Q: What chemical problem does this site pose?

A: The target is a gamma-glutamylcyclotransferase family protein from Bacillales, possibly one domain of it. The site is mostly β-strand, with hydrophobic side chains beside histidines and charged groups. A helical minibinder of 64 residues has to cover the greasy patches without leaving polar groups buried and unpaired. All structures and binding changes here come from computation, not experiment.

Q: The target sequence is: MGVMVMEKRHHVFVYGTLRKDDRNHKLLKDAVCIASHCFTEGRLFDSHQGYPFLVQSTDSRVVGELYIVDDAQLSDLDGLEDYNGVGKDNLYNRVEQVIHTGTGDFLAFVYVLPESKNFKNMKLIESGDWFLYQKNQKTSLG

The starting binder is: MKEAEYNALRIQNKYYTGEIKTAEEVVAAVERIKEENKDDPKVAEYLEKLLASFTAYVKKYEEQ

Computed backbone of the complex, before any changes:
């Protein structure tokens, strides 16, 4: 009974399978959504494995959603993204970036392709929007 | 984005982690950064917009 309801402690920007209505969104089911349509700087790539990578860049932007999570939720997100800490061989690195929303800017965690990894076999998503990209692929094929 | 603008955003974050206890402390700290950078009009303008959005954001959530 000693657990108090705490204010949300971390802002996290999500742009792929954690977005609303995608397969991993359940990890954010109880998180507070601050902005359902916002963006951060970066280039978005299709891994061809059912999920995207954000590559840090100042030339383009990636569309996503902004959530407030507690420490336990952040730990669950790190587990999904295979982030084990600074200097580790991670699938994604967790970095801080500015998120631009309709109500203002926030500094938030973003999961990005580590700089040590290449993306030569990944397809650039020119819109920067994983949901729109998936929708357009279905339209093109069918 | 310049270091001053990142520092202001970090101060905003400290409010949500509890390191800074009141919105008034955040405003005062960002105002000091704005004064220190008054010779750069783009930085000053960004910080003024940040103060406005922070105040509005806090009011929205404190009224819950």
């Amino acid at each position: 009974m000693g657990v108090m309801v705490m204010e949300k402690r971390h802002h996290v920007f999500v742009y792929g399978t954690l977005r609303k209505d995608d397969r991993n969104h359940k990890l954010l089911k109880d998180a507070v959504c601050i902005a359902s349509h916002c963006f951060t700087e970066g280039r978005l790539f299709d891994s061809h494995q059912g999920y995207p990578f954000l590559v840090q860049s100042t030339d383009s932007r990636v569309v996503g959603e902004l959530y407030i999570v507690d420490d336990a939720q952040l730990s669950d997100l790190d587990g999904l993204e295979d982030y084990n800490g600074v200097g580790k061989d991670n699938l994604y690195n967790r970095v801080e970036q500015v998120i631009h929303t309709g109500t203002g800017d926030f500094l938030a965690f973003v999961y990005v392709l580590p700089e040590s990894k290449n993306f030569k076999n990944m397809k650039l998503i020119e819109s920067g929007d994983w949901f729109l990209y998936q929708k357009n692929q279905k339209t093109s094929l069918g | 984005m310049k270091e001053a603008e990142y520092n202001a955003l970090r101060i905003q974050n400290k409010y949500y982690t509890g390191e800074i206890k009141t919105a008034e402390e955040v405003v005062a700290a960002v105002e000091r950064i704005k004064e220190e950078n008054k010779d750069d009009p783009k930085v000053a303008e960004y910080l003024e917009k940040l103060l406005a959005s922070f105040t509005a954001y806090v009011k929205k959530y404190e009224e819950q």

How do they meet?

A: The binder's M1, and Y6 and L9 on helix 1, gather around target V98. Binder N13 hydrogen-bonds to the backbone of target L107, and Y16 rests against target H11. From helix 3, Y46 hydrogen-bonds to target D105, while Y57 lies against target I34 and F106.

Q: Each round makes replacements in the working design, the best binder so far. Is predicted binding enhanced by N7→D/A29→E/T55→I?

A: No, it is greatly diminished. These positions, one on each helix, have no steady target contact beforehand, and the variant cannot be placed reliably. The contacts don't explain the loss.

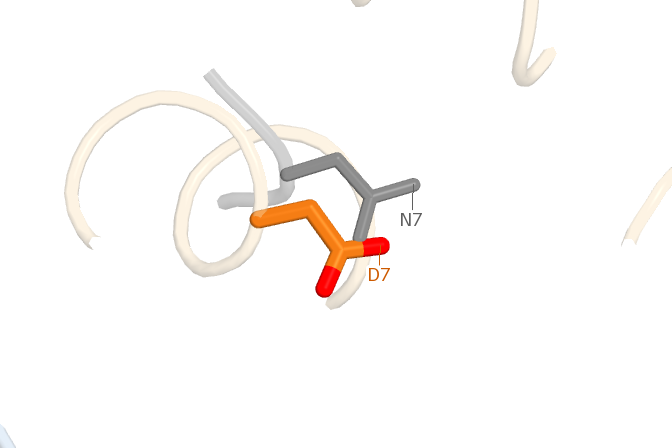
Binder N7→D, with no target residue near enough to draw; in close-ups, old side chains are gray, new ones orange and target residues blue. Here and below, any dashes link polar atoms that lie close in one sampled model; the text goes by what most predictions agree on, which may be fewer bonds.

Q: Is R10→K/Q12→E/Y61→R favourable or unfavourable?

A: Strongly unfavourable in the prediction, with no dependable binding mode. Binder R10 only grazes target L107, Q12 grazes target D105 and F106, and Y61 has no steady partner. A glutamate near D105 might be repelled, but that replacement isn't isolated.

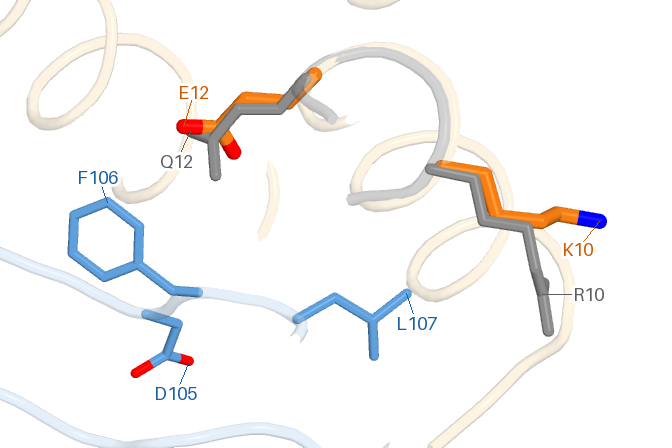
Binder Q12→E and R10→K, overlaid on the earlier pose, with target D105, F106 and L107.

Q: Does M1→K/L9→Q reduce binding?

A: Yes, it is predicted to reduce it sharply. Both original side chains cover target V98, and L9 also meets target D105. Making both polar plausibly strips the valine of hydrophobic partners, though the variant's placement is too uncertain to show this.

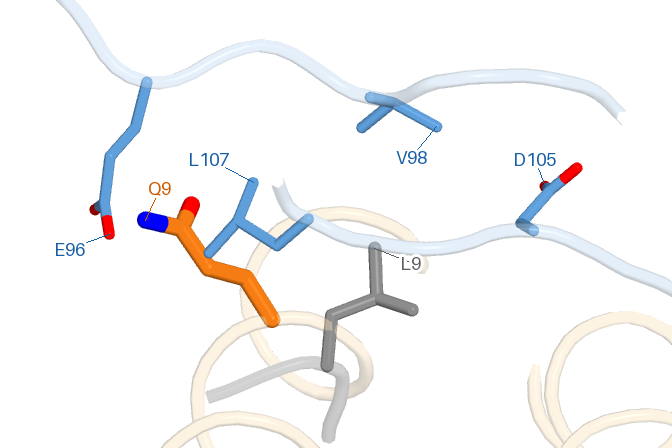
Binder L9→Q, overlaid on the earlier pose, with target E96, V98, D105 and L107.

Q: What's E3→K/Y6→M/T55→I likely to do?

A: Likely diminish binding a great deal; no convincing complex emerges. Of these, only Y6 has steady contacts, with target V98 and L107, and flexible methionine may substitute poorly for its ring. However, T55→I also features in the first round's loss, so it is a suspect too.

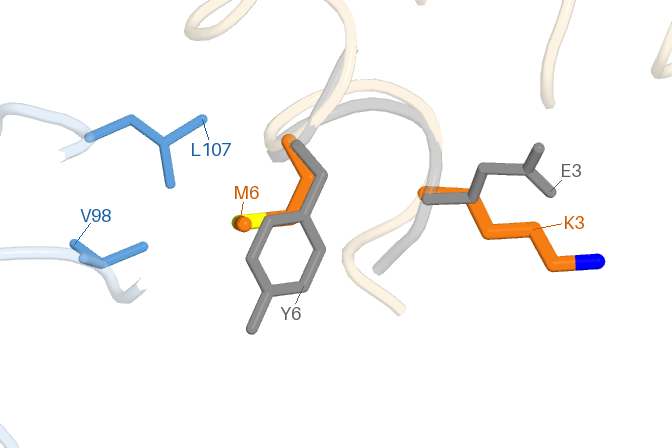
Binder Y6→M and E3→K, with target V98 and L107.

Q: Claim: L9→S/Y16→L/Y61→L binds better than the working design. Agree?

A: Disagree; it is predicted to bind far worse, and its position is unresolved. Serine offers little to cover target V98 in place of L9, and leucine lacks the flat face that Y16 presents to target H11. Either could matter.

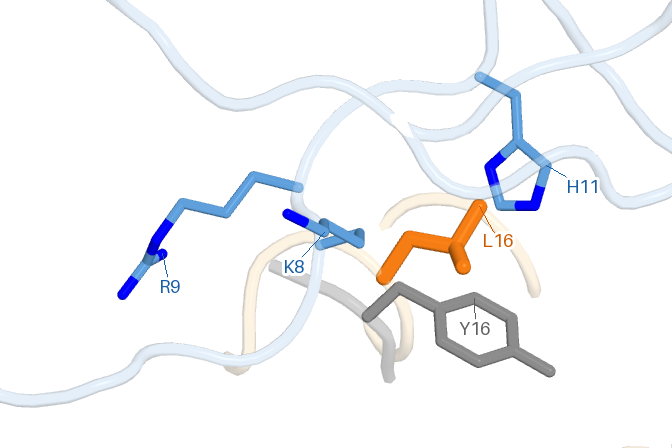
Binder Y16→L, overlaid on the earlier pose, with target K8, R9 and H11.

Q: Quick check on N7→D/Q12→F/A29→E: gain, loss or wash?

A: A large predicted gain, and this becomes the working design. None of the new side chains holds a steady target contact; position 12 even gives up its glancing contact with target D105 and F106. Elsewhere, binder L9 trades target D105 for F106, S53 hydrogen-bonds to the backbone of target T103, and Y57 hydrogen-bonds to target H11.

The effect therefore looks indirect, perhaps through how the helices settle. N7→D and A29→E also appear in the first round, but that comparison can't separate a benefit of F12 from a cost of I55.

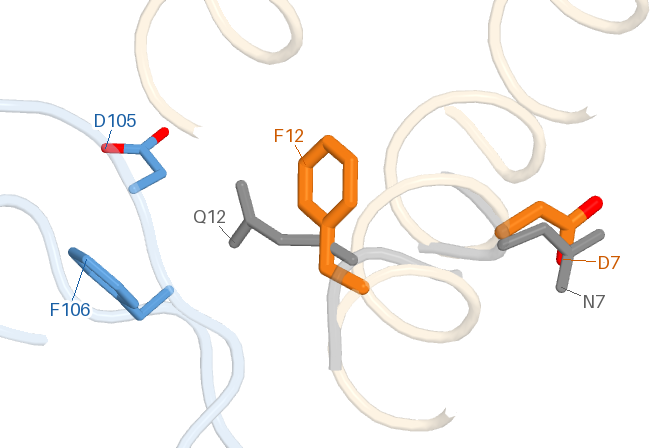
Binder Q12→F and N7→D, with target D105 and F106.

Q: Is binding enhanced by Y6→F/L9→R/Y61→L?

A: No, it is predicted to fall steeply, and the binder shifts. F6 leaves target V98 for E96 and L107. The new arginine reaches target V98 and L107 and bonds to the D105 backbone, but lacks leucine's contact with F106. L61 loses the hydrophobic patch of target V32, I34 and I68, which Y61 covers in the working design.

Binder R10 gains a salt bridge to target E96, while Y46 loses its bond to target D105 and Y16 its backbone bond to target R9. The new polar contacts apparently don't repay those losses.

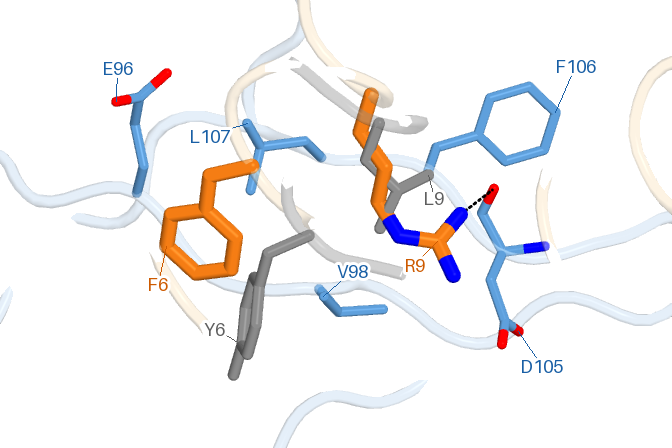
Binder L9→R and Y6→F, with target E96, V98, D105, F106 and L107.

Q: Would you call T17→V/L50→N/Y57→V favourable or unfavourable?

A: Very unfavourable, as modelled, and without a trustworthy pose. Binder T17 and L50 only skim the target, whereas Y57 hydrogen-bonds to target H11 and nestles against I68 and F106. Valine has neither the reach nor the hydroxyl, making it a plausible cause, though L50→N could also disturb the binder's fold.

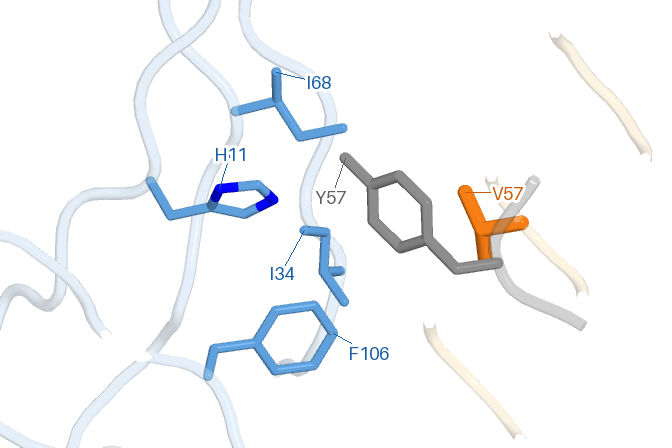
Binder Y57→V, overlaid on the earlier pose, with target H11, I34, I68 and F106.

Q: Does Y6→W/Y16→W/Y57→H reduce binding?

A: No, predicted binding holds about level, and the working design stays. W6 keeps target V98 and adds L107. W16 keeps the backbone bond to target R9 and spreads over R9, H11 and I68. H57 loses target H11 and I68 but touches I34 and F106. All three positions remain aromatic, and gains may offset losses.

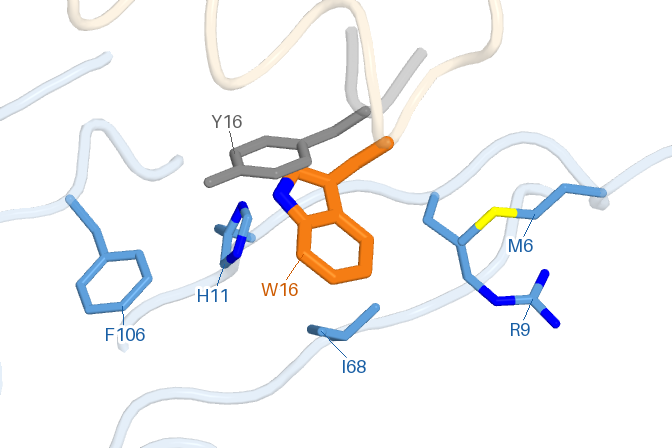
Binder Y16→W, with target M6, R9, H11, I68 and F106.

Q: What should T17→Y/V27→L/L50→F do to binding?

A: Likely weaken it greatly. Binder T17 brushes target K8, R9 and H10, L50 brushes target D105, and V27 on helix 2 has no steady target contact. Each side chain grows, so crowding is possible, but there is no reliable structure in which to locate it.

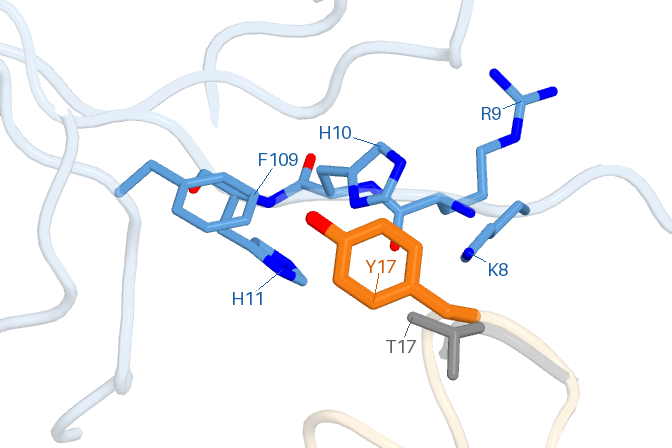
Binder T17→Y, overlaid on the earlier pose, with target K8, R9, H10, H11 and F109.

Q: Suppose I say N13→Y/Y16→H beats the working design. Agree or disagree?

A: Disagree; the prediction is much worse, with no settled docking. Asparagine's compact amide suits its hydrogen bond to the backbone of target L107, and tyrosine is unlikely to fit that geometry. Histidine at 16 also offers target H11 a smaller, more polar ring.

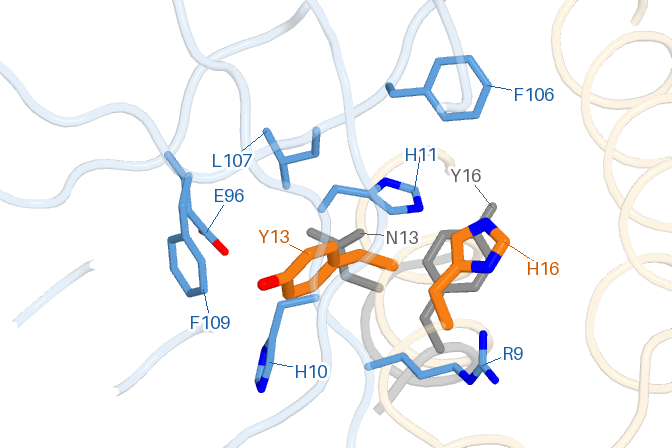
Binder Y16→H and N13→Y, with target residues including R9, H11, F106 and L107.

Q: Gain, loss or wash for Y16→F/Y61→F?

A: A predicted gain, and both replacements enter the working design. Each removes a hydroxyl. F16 keeps the backbone bond to target R9 and extends its packing from H11 to R9 and I68. F61 withdraws from target I34 and I68, just grazing V32. Binder Y57 moves from target I68 to I34, L9 regains target D105, and S53 loses its bond to target T103.

A nonpolar ring may sit more comfortably beside I68, but the two replacements can't be credited separately.

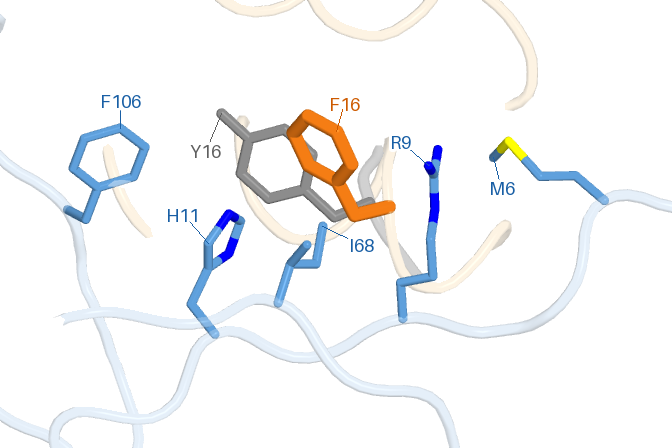
Binder Y16→F, with target M6, R9, H11, I68 and F106.

Q: Does S53→Q/Y57→H enhance binding?

A: No, computed binding is much diminished, and the pose changes. Q53 presses against target G104, which serine only skims. H57 contacts target T103, abandoning tyrosine's partners H11, I34 and F106. On helix 1, Y6 and L9 leave target V98, and F16 loses its backbone bond to target R9. Since H57 also occurs in a neutral variant, the longer glutamine or the changed surroundings may contribute.

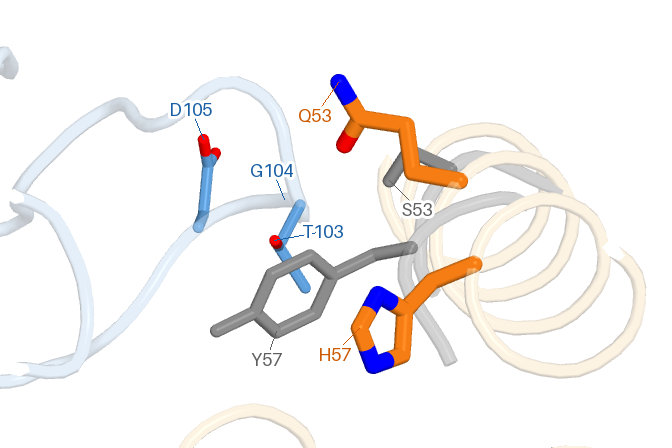
Binder Y57→H and S53→Q, with the old binder overlaid on the new pose, beside target T103, G104 and D105.

Q: And Y46→M/Y57→R: favourable or unfavourable?

A: Heavily unfavourable in the model. Methionine cannot replace Y46's hydrogen bond to target D105 and makes no steady contact. R57 touches target T103 and F106 and bonds to the D105 backbone, but loses H11 and I34. The binder shifts, pulling F16 away from target R9. The salt bridge from binder R10 to target E96 appears again, and again seems insufficient.

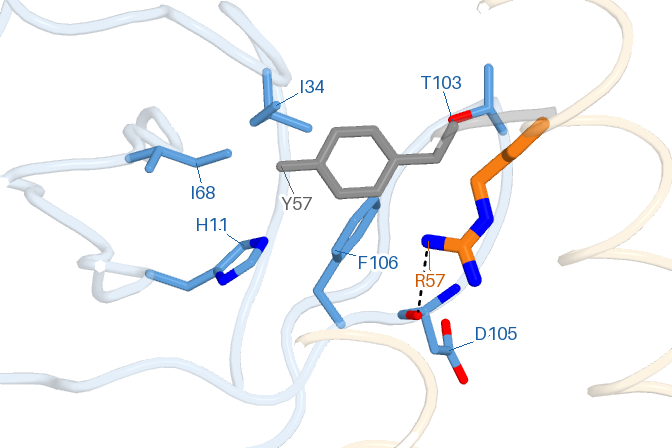
Binder Y57→R, with target H11, I34, I68, T103, D105 and F106.

Q: Is binding reduced by L9→R/Y15→H/S53→D?

A: Yes, by a wide predicted margin, and the arrangement is uncertain. Binder L9 spans target V98, D105 and F106, so arginine brings charge onto a largely hydrophobic spot. Y15 has no steady target contact. Aspartate at 53, near target T103 and G104, might bury a further charge.

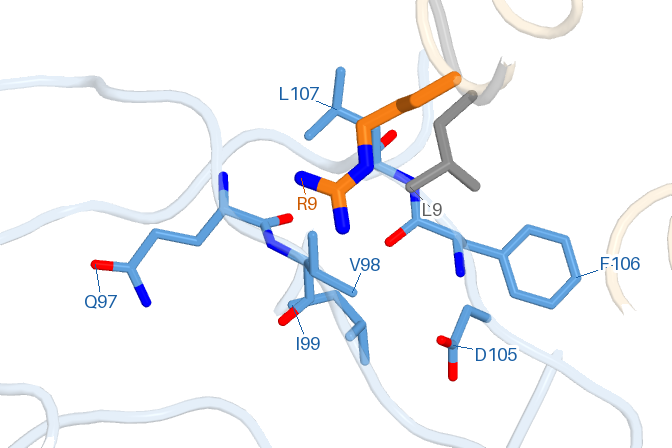
Binder L9→R, overlaid on the earlier pose, with target residues including V98, D105, F106 and L107.

Q: What's the likely effect of Y15→L/F16→M/Y57→R?

A: Likely a severe loss, with no credible pose. Beyond changing Y15, this removes both rings that flank target H11: F16, which also meets target R9 and I68, and Y57, which meets I34 and F106. Flexible chains probably reproduce those broad surfaces poorly.

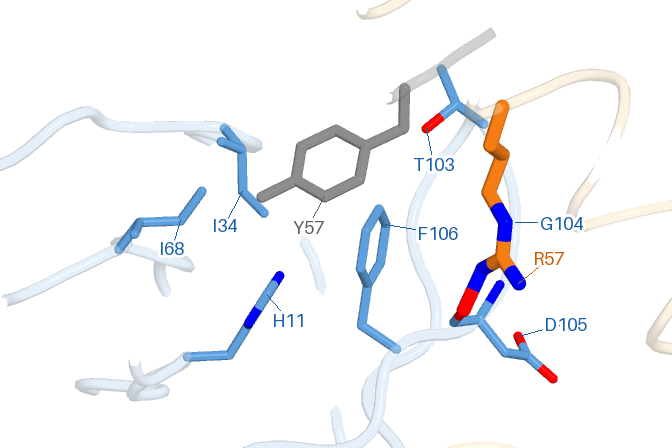
Binder Y57→R, with target residues including H11, I34, I68 and F106.

Q: Claim: L9→M/N13→T is the better binder. Do you agree?

A: No; it is predicted to be far worse and cannot be positioned with confidence. Methionine stays hydrophobic but lacks leucine's branched shape against target V98 and F106. Threonine stays polar but may be too short to reach the backbone of target L107. Matching chemical class seems insufficient for at least one of them.

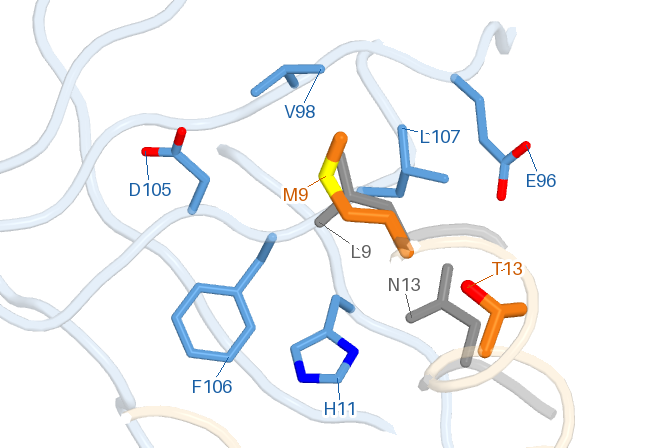
Binder L9→M and N13→T, with target residues including V98, D105, F106 and L107.

Q: Quick check on L9→G/F16→Y/L50→A: gain, loss or wash?

A: A large predicted loss, with no well-defined complex. Glycine removes the side chain covering target V98 and F106 and can loosen a helix. Alanine shrinks L50, which only grazes target D105. Tyrosine at 16 is accommodated in earlier designs, so the truncations are likelier causes.

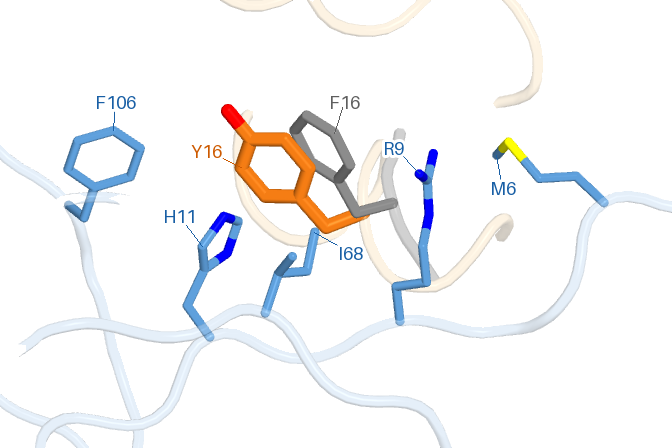
Binder F16→Y, overlaid on the earlier pose, with target M6, R9, H11, I68 and F106.

Q: Which design is best overall?

A: The one carrying N7→D/Q12→F/Y16→F/A29→E/Y61→F. It is predicted to bind far better than the start, with a confidently modelled interface.

Its sequence is: MKEAEYDALRIFNKYFTGEIKTAEEVVAEVERIKEENKDDPKVAEYLEKLLASFTAYVKKFEEQ

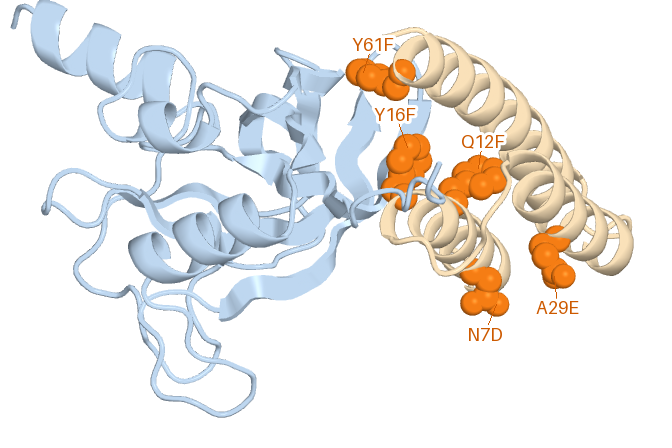
The final complex, with the target pale blue, the binder pale orange and side chains that differ from the start as orange spheres.

Q: What does this target want from a binder?

A: The predictions favour hydrophobic cover for target V98 from binder M1, an aromatic ring at 6 and leucine at 9, which also reaches F106. They favour a large ring at 16 against target R9, H11 and I68, with phenylalanine in the best design and tryptophan in a neutral variant. Tyrosine at 57 suits both the hydrogen bond to target H11 and packing against I34 and F106. Binder N13 and Y46 supply the polar links, to the target's L107 backbone and D105 side chain.

They disfavour variants that shrink or polarise position 9, remove the rings at 16 or 57, or replace N13, Y46 or L50, although these changes always come with others. A new salt bridge is not worth displacing the binder. Positions without steady target contacts also deserve care, since replacements there accompany large predicted changes in both directions.